Substitutions in an antibody Fv modelled against a bacterial YcfA-like protein

The binder covers a surface of the bacterial YcfA-like protein where helices, strands and their connecting loops meet, presenting hydrophobic side chains, acidic side chains and exposed backbone. The binder is an antibody Fv with a heavy and a light chain. All structures here are computed, as is every judgement that a change strengthens, weakens or preserves binding; nothing is measured.

Target sequence: MTKIDKLIARLLAKPKDLTFDELVAIFKSFGFEVGNKGKTSGSRVEFYSEELDISFYTHKPHPSSIVKSYVIKEVIVFLKEKELL

Starting design: VH: DVQLQESGPSLVKPSQTLSLTCSVTGDSLTSKIWSWIRKFPGNRLEYMGYVYGEVVRYYNPSLKSRISITRDTSKNQYYLDLNSVTTEDTATYYCANGKPGYWGQGTLVTVSA VL: DIVLTQSPATLSVTPGNSVSLSCRASQSVSNKLHWYQQKSHESPRLLIKYASTLESGIPSRFRGRGRGTRFRLSINSVETEDFGMYFCQQTFSRPWTFGGGTKLEIK

Computed backbone of the complex, before any changes:
């Protein structure tokens, strides 16, 4: 198993300690780019695939770097609905 | 501009594995769909599958477990392996980039005893 | 699988006249329908993407229309370089599929 395969397996286990950097790495492995929506929002994040013309929107976790459980569930649903999982 | 070039054998015996290479210049293999498509005698086109990003693979169910598409980013190449070929796999094979997009020139592969 | 039915199978035309080619999908593909031209001994060339968007470098005599299940490719004032095969492709639902083609030939 590759490093990214282990990370995806970790995501699917719905962990309580997934970091935002790990989430970014997961989305990049599925061909997404990461960016901010508008310069003044600060914490708003878009994961965008130009090739597939789809986006997932979320916010950076704050003050910790840990992604909240409901976001992990939403990510899993999104990836399955887009047939990427 | 992106250029795609297919290479590999033009003749394969039944039951063997057909292996083809697509060499890509002018772009990297990241962030785009990189496909294999074949054209049978009689002008029927079949979309075989693709790689996308680091982890996304798609294979046409009609090819089941016979197909594998892999890549080597250090060589800027991606590959088709089609196992257990029969004469019905005789076709011109194209690599292609995009959804929709650009195609290579194609390579005829004949499966014959 | 979504089946794309192209008609007519062959279309004979005198250069200078206009033609229209049909592609019908077995179920809705929204606007995810694309048109390719393939001349003898050449690779397919993208003409129209997303039903109606002309690809860069394609002459404006080509026009695509349609949405859902019915699509048409029009060529105004056919030129001798336009003869060959035309295929539609859907990318709405995997497996992505192609139509059987329309051969455009000189009358």
């Amino acid at each position: 198993m590759t490093k990214i395969d282990k990370l995806i397996a970790r995501l699917l286990a719905k962990p309580k300690d997934l970091t935002f950097d790990e989430l970014v790495a997961i989305f990049k492995s599925f061909g997404f780019e990461v960016g901010n929506k508008g310069k003044t929002s600060g914490s708003r994040v878009e994961f965008y695939s130009e090739e597939l013309d789809i986006s997932f929107y979320t916010h950076k976790p704050h003050p910790s770097s840990i992604v909240k459980s409901y976001v992990i569930k939403e990510v899993i649903v999104f990836l399955k609905e887009k047939e990427l999982l | 501009d992106v250029q795609l070039q297919e290479s590999g054998p033009s003749l394969v015996k039944p039951s063997q594995t057909l292996s083809l290479t697509c060499s890509v210049t002018g772009d990297s293999l990241t962030s785009k769909i990189w496909s294999w498509i074949r054209k049978f005698p009689g002008n029927r086109l079949e979309y075989m599958g693709y790689v996308y990003g680091e982890v996304v693979r798609y294979y046409n169910p009609s090819l089941k477990s016979r197909i594998s598409i892999t890549r080597d980013t250090s060589k800027n190449q991606y590959y088709l392996d089609l196992n257990s070929v029969t004469t019905e796999d005789t076709a011109t094979y194209y690599c292609a980039n995009g959804k929709p997009g650009y195609w290579g020139q194609g390579t005829l592969v004949t499966v014959s005893a | 699988d979504i089946v794309l039915t192209q008609s007519p199978a062959t279309l004979s035309v005198t250069p200078g006249n206009s033609v229209s080619l049909s592609c019908r999908a077995s179920q809705s593909v929204s606007n995810k329908l694309h048109w390719y031209q393939q001349k003898s001994h050449e690779s397919p060339r993208l003409l129209i993407k997303y039903a109606s968007t002309l690809e860069s470098g394609i002459p404006s005599r080509f026009r695509g229309r349609g949405r859902g299940t019915r699509f048409r490719l029009s060529i105004n004032s056919v030129e001798t370089e336009d003869f060959g095969m035309y295929f539609c492709q859907q990318t709405f639902s995997r497996p992505w599929t192609f139509g059987g083609g329309t051969k455009l030939e000189i009358k």

Residues are numbered sequentially along each chain, not by an antibody convention. At the start, heavy CDR-H2 lies across target S29, F30 and G31, heavy CDR-H1 meets target E51, and light CDR-L3 reaches target E83. Each mutant is made from, and compared with, the best design so far, called the working design.

Mutant 1 combines heavy G53N, E54K and V56F. Heavy G53 grazes target S29, F30 and G31; heavy E54 rests on target I4 and S29, with a backbone-to-backbone hydrogen bond to the latter; heavy V56 lies against target F30 and L84. Predicted affinity is greatly decreased relative to the starting design. No reliable pose emerges, so crowding of this closely fitted loop is only a possible cause.

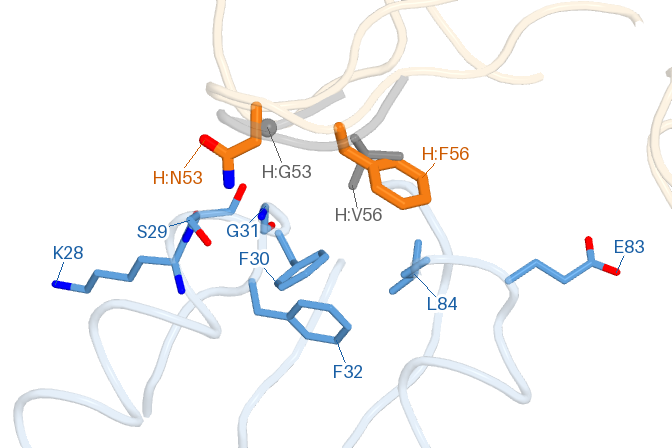
Heavy V56F and G53N, laid onto the earlier pose near target S29, F30, G31 and L84, with old side chains gray, new ones orange and target residues blue. These views use one predicted model apiece and draw its polar contacts as dashes; the text counts only contacts that most of the models share.

Mutant 2 carries heavy G53Y and E54T with light R94N. The original heavy residues sit by target S29, while light R94 lies against target E83, forming a salt bridge and a hydrogen bond to its backbone. For this mutant, the interface is predicted to bind far worse. Its placement on the target is uncertain, though a ring may not fit where glycine stood.

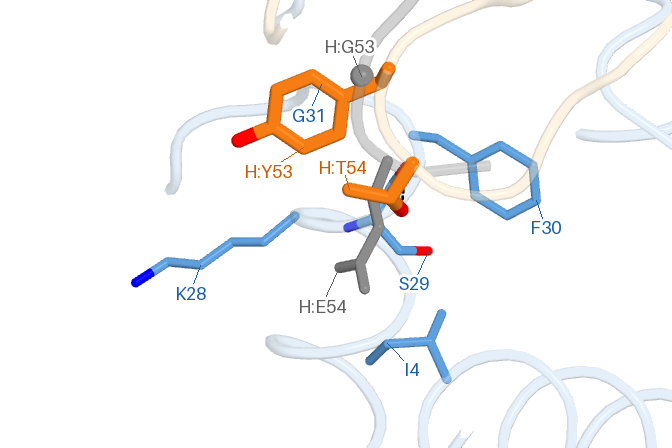
Heavy G53Y and E54T beside target I4, S29, F30 and G31.

Mutant 3 is heavy W34S, replacing a CDR-H1 tryptophan that has no persistent target contact. With this substitution, computed binding comes out stronger, and the mutant becomes the working design. The serine also stays off the target, but heavy I33 now touches target L52, and the backbone of heavy K99 hydrogen-bonds to target E51. The effect appears indirect: removing bulk may let neighbouring loops settle closer.

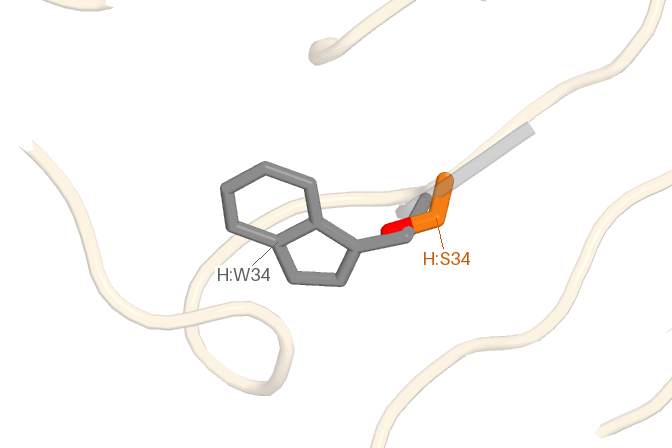
Heavy W34S, with no target residue near enough to draw.

Mutant 4 introduces heavy I33Y, G53Q and V55I. Heavy I33 contacts target E51 and L52, and heavy G53 skims target S29 and G31. Heavy V55 nestles among target I4, I8, S29 and F30, pairing backbones with S29. Predicted affinity falls sharply relative to the working design, and no dependable pose is found. All three side chains grow, which suggests overpacking without identifying the position responsible.

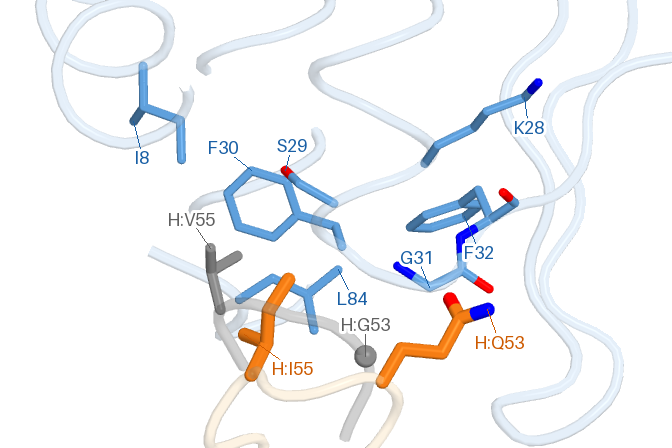
Heavy V55I and G53Q, laid onto the earlier pose near target I8, S29, F30 and G31.

Mutant 5 makes light R94N alone, removing the arginine that salt-bridges to target E83. The modelled interface binds about as well, and the working design is unchanged. Asparagine still lies against target E83 and hydrogen-bonds to it through both backbone and side chain. The salt bridge therefore seems dispensable, and the loss in mutant 2 more likely stems from its heavy substitutions.

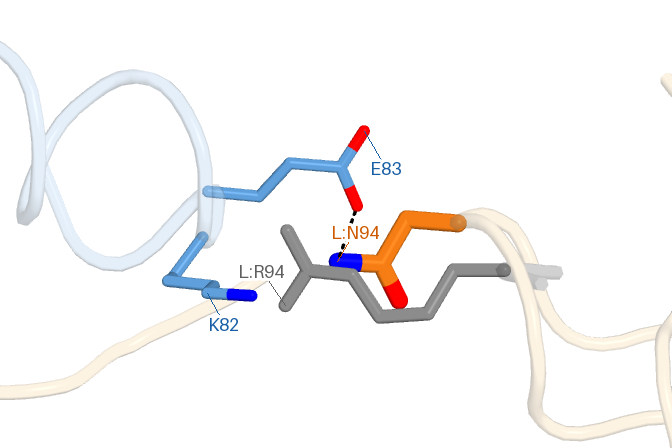
Light R94N beside target K82 and E83.

Mutant 6 is heavy K32Y, at a CDR-H1 lysine that leans on target E51. With tyrosine, predicted binding comes out much weaker than for the working design. The ring touches the same residue, so the contacts do not explain the drop. Losing a positive charge beside the glutamate is one plausible cause.

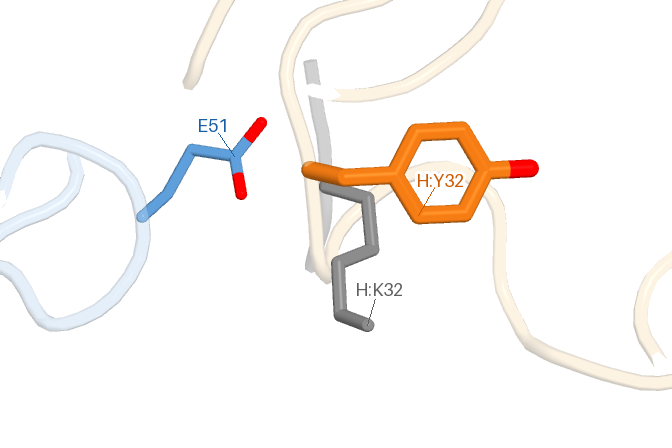
Heavy K32Y beside target E51.

Mutant 7, heavy V56T, changes the valine lying against target F30 and L84. Computed affinity is greatly decreased. Threonine keeps the contact with target L84 but trades packing against target F30 for a hydrogen bond to its backbone. Heavy K99 replaces heavy K32 against target E51, and light R94 loses its bond to the target E83 backbone. Because threonine and valine are similar in size, the result suggests that this patch needs a nonpolar partner.

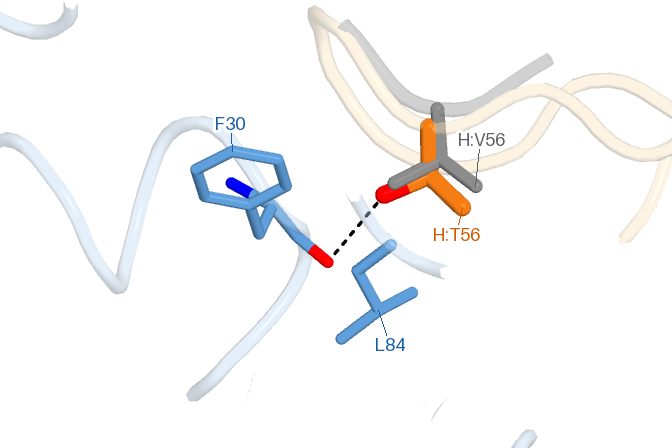
Heavy V56T beside target F30 and L84.

Mutant 8, light R94K, keeps the charge of the arginine paired with target E83 but shortens its reach. The interface is predicted to bind essentially no differently, and the working design stands. Lysine only brushes target E83. As with asparagine, this implies that the arginine's contacts contribute little net benefit.

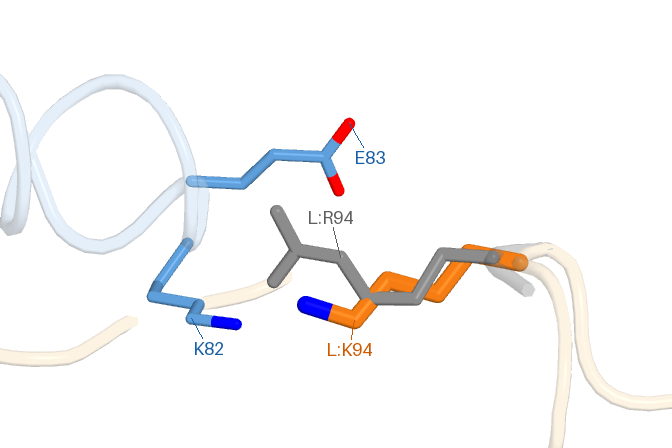
Light R94K beside target K82 and E83.

Mutant 9 combines heavy S31Y, E54A and V56I. Heavy S31 scarcely reaches target E51, heavy E54 engages target I4 and S29, and heavy V56 covers target F30 and L84. Modelled binding comes out much weaker. The pose shifts: the new tyrosine lies over target S29 to G31 and bonds to the target K28 backbone, alanine makes no lasting contact, and isoleucine meets target E83 and L84. Heavy Y52 exchanges its hydrogen bonds to target G31 and S49 for one to the target F30 backbone. The added contacts apparently cannot compensate for a displaced CDR-H2.

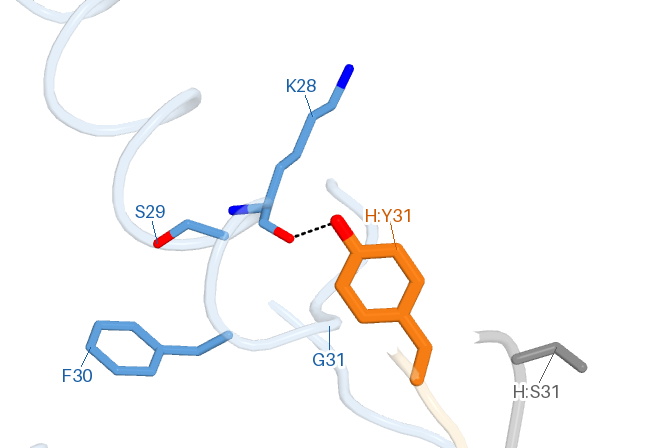
Heavy S31Y beside target K28, S29, F30 and G31.

Mutant 10 pairs heavy Y52N with heavy K99Y. Heavy Y52 rests on target G31, E51 and L52 and hydrogen-bonds to target S49 and the G31 backbone; in CDR-H3, the heavy K99 backbone bonds to target E51. Predicted affinity drops steeply, and the complex cannot be modelled with confidence. Asparagine is probably too short to span the tyrosine's contacts, although either substitution could be responsible.

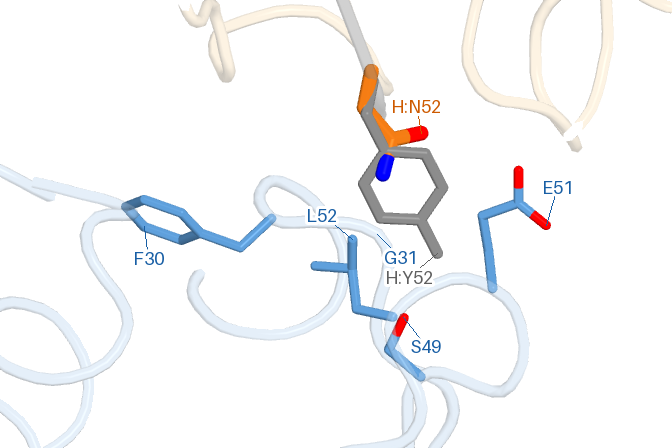
Heavy Y52N, laid onto the earlier pose near target G31, S49, E51 and L52.

Mutant 11 carries heavy I33V and K99L with light R94N. Both original heavy residues bond to target E51 through their backbones, the isoleucine also touches target L52, and light R94 pairs with target E83. The interface is predicted to bind better, and all three substitutions enter the working design. The backbone bonds persist, and asparagine hydrogen-bonds to target E83. Light K32 now bonds to the target L52 backbone and touches target D53, light W96 meets target L52, and heavy E54 leaves target I4. Closer engagement of the light chain may account for the gain.

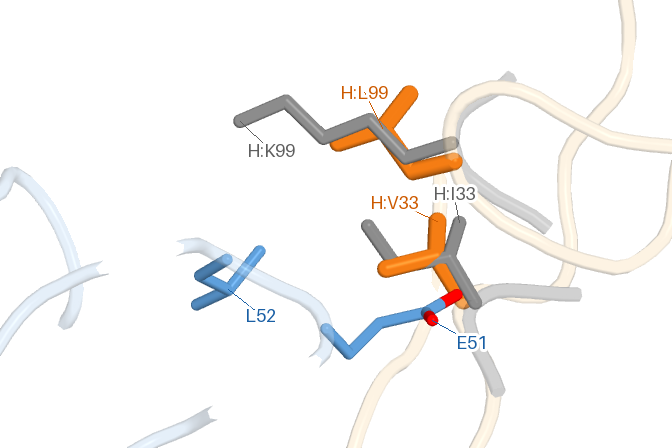
Heavy I33V and K99L beside target E51 and L52.

Mutant 12 applies the reversions heavy L99K and light N94R, at residues bonded to target E51 and E83 respectively, while retaining heavy V33. Computed binding comes out weaker than for the working design. The salt bridge to target E83 returns, but light K32 and W96 lose their contacts around target L52 and D53. Heavy V33 alone thus seems insufficient for the preceding gain. Since light R94N was neutral by itself, heavy L99 is the likelier contributor, though it is not isolated.

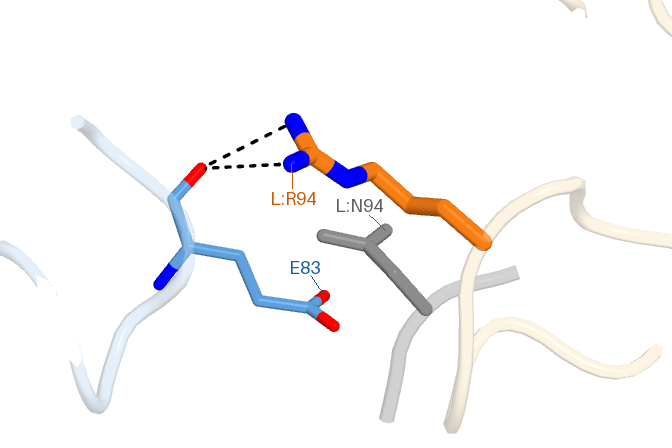
Light N94R beside target E83.

Mutant 13 joins heavy Y52W to light Y50K. Heavy Y52 bridges target G31 and S49 with hydrogen bonds, and light Y50, in CDR-L2, rests on target D53. Predicted affinity is greatly decreased. Tryptophan still covers target G31, E51 and L52 but bonds to the target F30 backbone instead, and light W96 loses target L52. Lysine gains a salt bridge to target D53, which presumably cannot offset the loss of the tyrosine's bonding geometry at heavy 52.

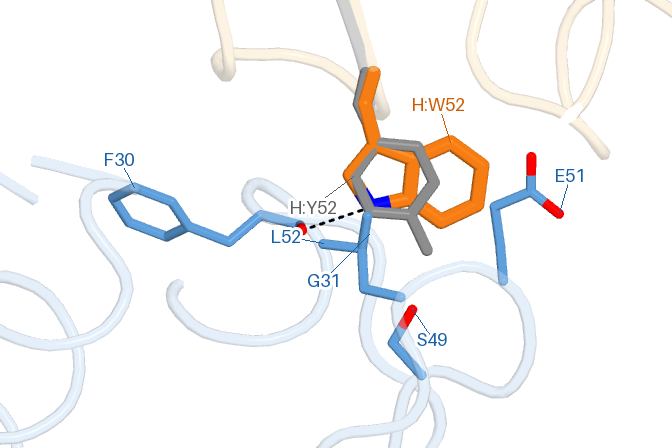
Heavy Y52W among target F30, G31, S49, E51 and L52.

Mutant 14 introduces light Y50R and S93R. The tyrosine lies against target D53, while the CDR-L3 serine has no stable partner on the target. The modelled interface binds better, and this mutant becomes the working design. Light R50 keeps the contact with target D53, light R93 hydrogen-bonds to the target E81 backbone, and heavy L99 settles against target E51. A hydrogen bond from light N94 to target E83 is lost, as is the light W96 contact with target L52. Long, positive side chains plausibly suit this acidic region, but neither arginine can be credited separately.

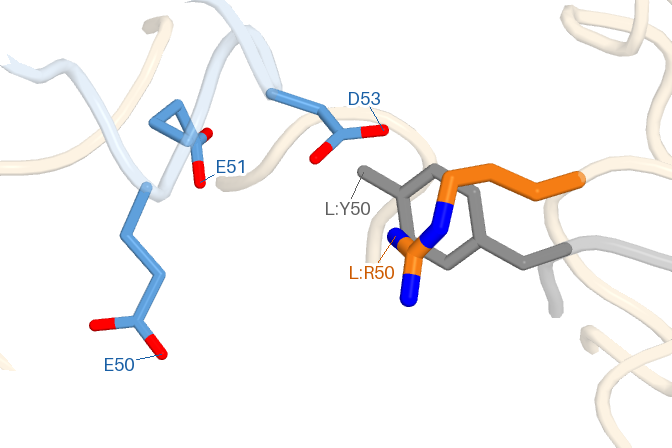
Light Y50R beside target E50, E51 and D53.

Mutant 15 combines heavy G53L and light K32H. The glycine lightly touches target S29 and G31; the CDR-L1 lysine bonds to the backbones of target L52 and D53 and salt-bridges to the latter. Predicted binding comes out far weaker. Histidine retains only the bond to the target D53 backbone. Leucine presses on target F30, and heavy Y52 and R57 reach target L84, but heavy Y52 lets go of target G31 and S49. Bulk at heavy 53 may displace the tyrosine, compounding the lost salt bridge.

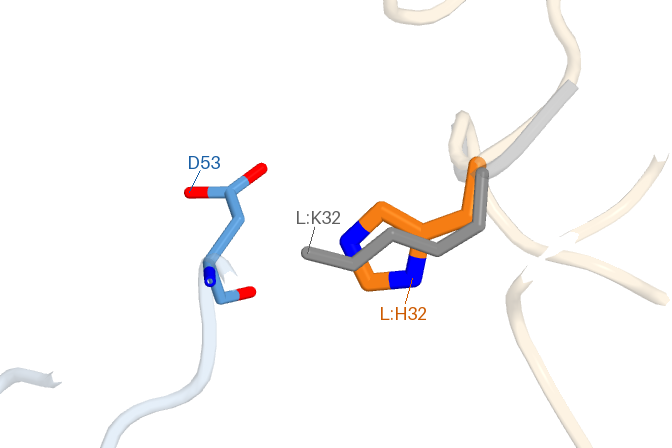
Light K32H beside target D53, with the old binder laid onto the new pose.

Mutant 16 carries heavy G53S with light K32G and R50W. The heavy glycine borders target S29 and G31, and both original light residues contact target D53. Computed affinity is decreased relative to the working design. Serine bonds to the target S29 backbone and touches target F30, while heavy E54 loses its hold on target S29. Light W50 stays against target D53, but light G32 makes no consistent contact. Even a small side chain may disturb the CDR-H2 backbone pairing, and removing positive charge near target D53 probably adds to the cost.

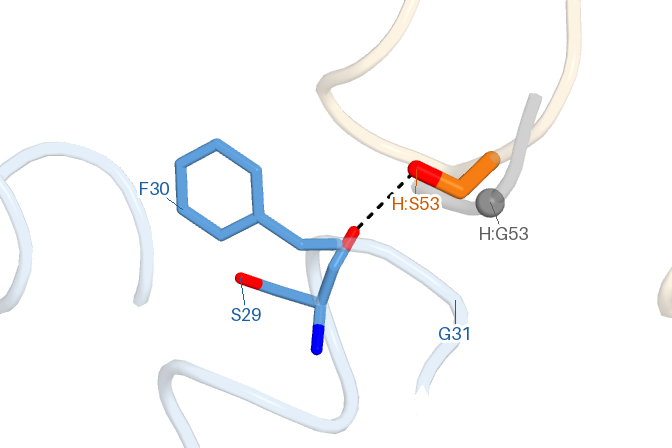
Heavy G53S beside target S29, F30 and G31.

Mutant 17 pairs heavy E54W with heavy V56M. In the working design, the glutamate touches target I4 and pairs backbones with target S29, and the valine covers target F30 and L84. The interface is predicted to bind far worse. No trustworthy pose is available to explain this, though larger side chains may again crowd CDR-H2.

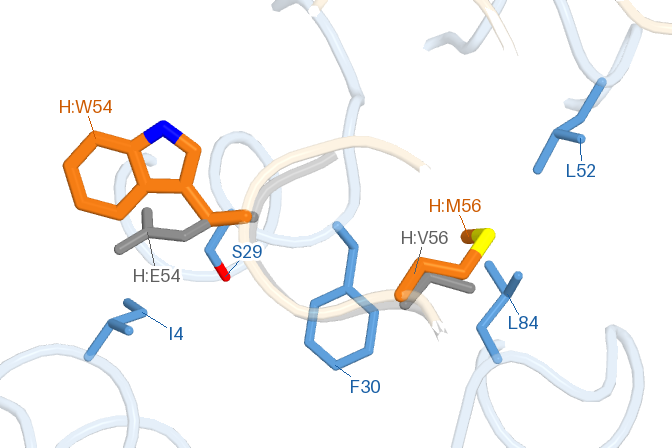
Heavy E54W and V56M, laid onto the earlier pose near target I4, S29, F30 and L84.

The best design overall is mutant 14, which is predicted to bind far better than the starting design. It carries heavy I33V, W34S and K99L with light Y50R, S93R and R94N.

Final design: VH: DVQLQESGPSLVKPSQTLSLTCSVTGDSLTSKVSSWIRKFPGNRLEYMGYVYGEVVRYYNPSLKSRISITRDTSKNQYYLDLNSVTTEDTATYYCANGLPGYWGQGTLVTVSA VL: DIVLTQSPATLSVTPGNSVSLSCRASQSVSNKLHWYQQKSHESPRLLIKRASTLESGIPSRFRGRGRGTRFRLSINSVETEDFGMYFCQQTFRNPWTFGGGTKLEIK

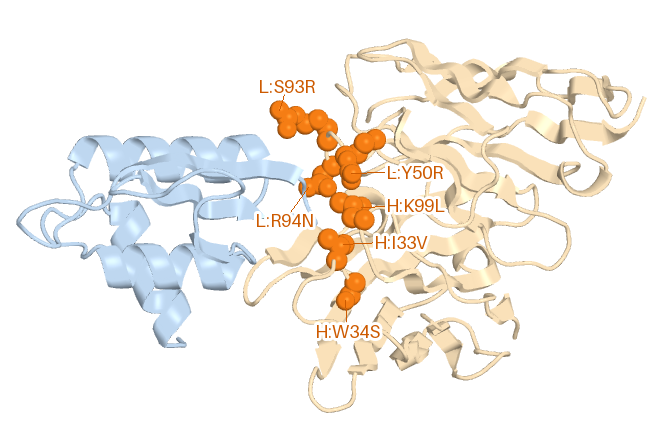
The whole final complex, with the target pale blue, the binder pale orange and side chains that differ from the start as orange spheres.

Against this target, the predictions favor a compact heavy CDR-H2 at the core of the interface. Tyrosine at heavy 52 links target G31 and S49, glycine at heavy 53 appears to leave room for the heavy E54 and V55 backbones to pair with target S29, and small nonpolar valines at heavy 55 and 56 cover target I8, F30 and L84. Around target E51, they favor lysine at heavy 32 and backbone hydrogen bonds from heavy V33 and L99, supported by a small serine at heavy 34. On the light chain, they favor positive side chains at 32 and 50, near target D53, and at 93, near target E81, whereas light 94 tolerates arginine, lysine or asparagine.

The clearest things to avoid are a polar threonine at heavy 56 and tyrosine in place of heavy K32. Replacing heavy Y52 or enlarging heavy 53 to 56 is also disfavored, although that evidence comes from combined substitutions. In these models, new contacts elsewhere never make up for losing the CDR-H2 hydrogen bonds to target S29, G31 and S49.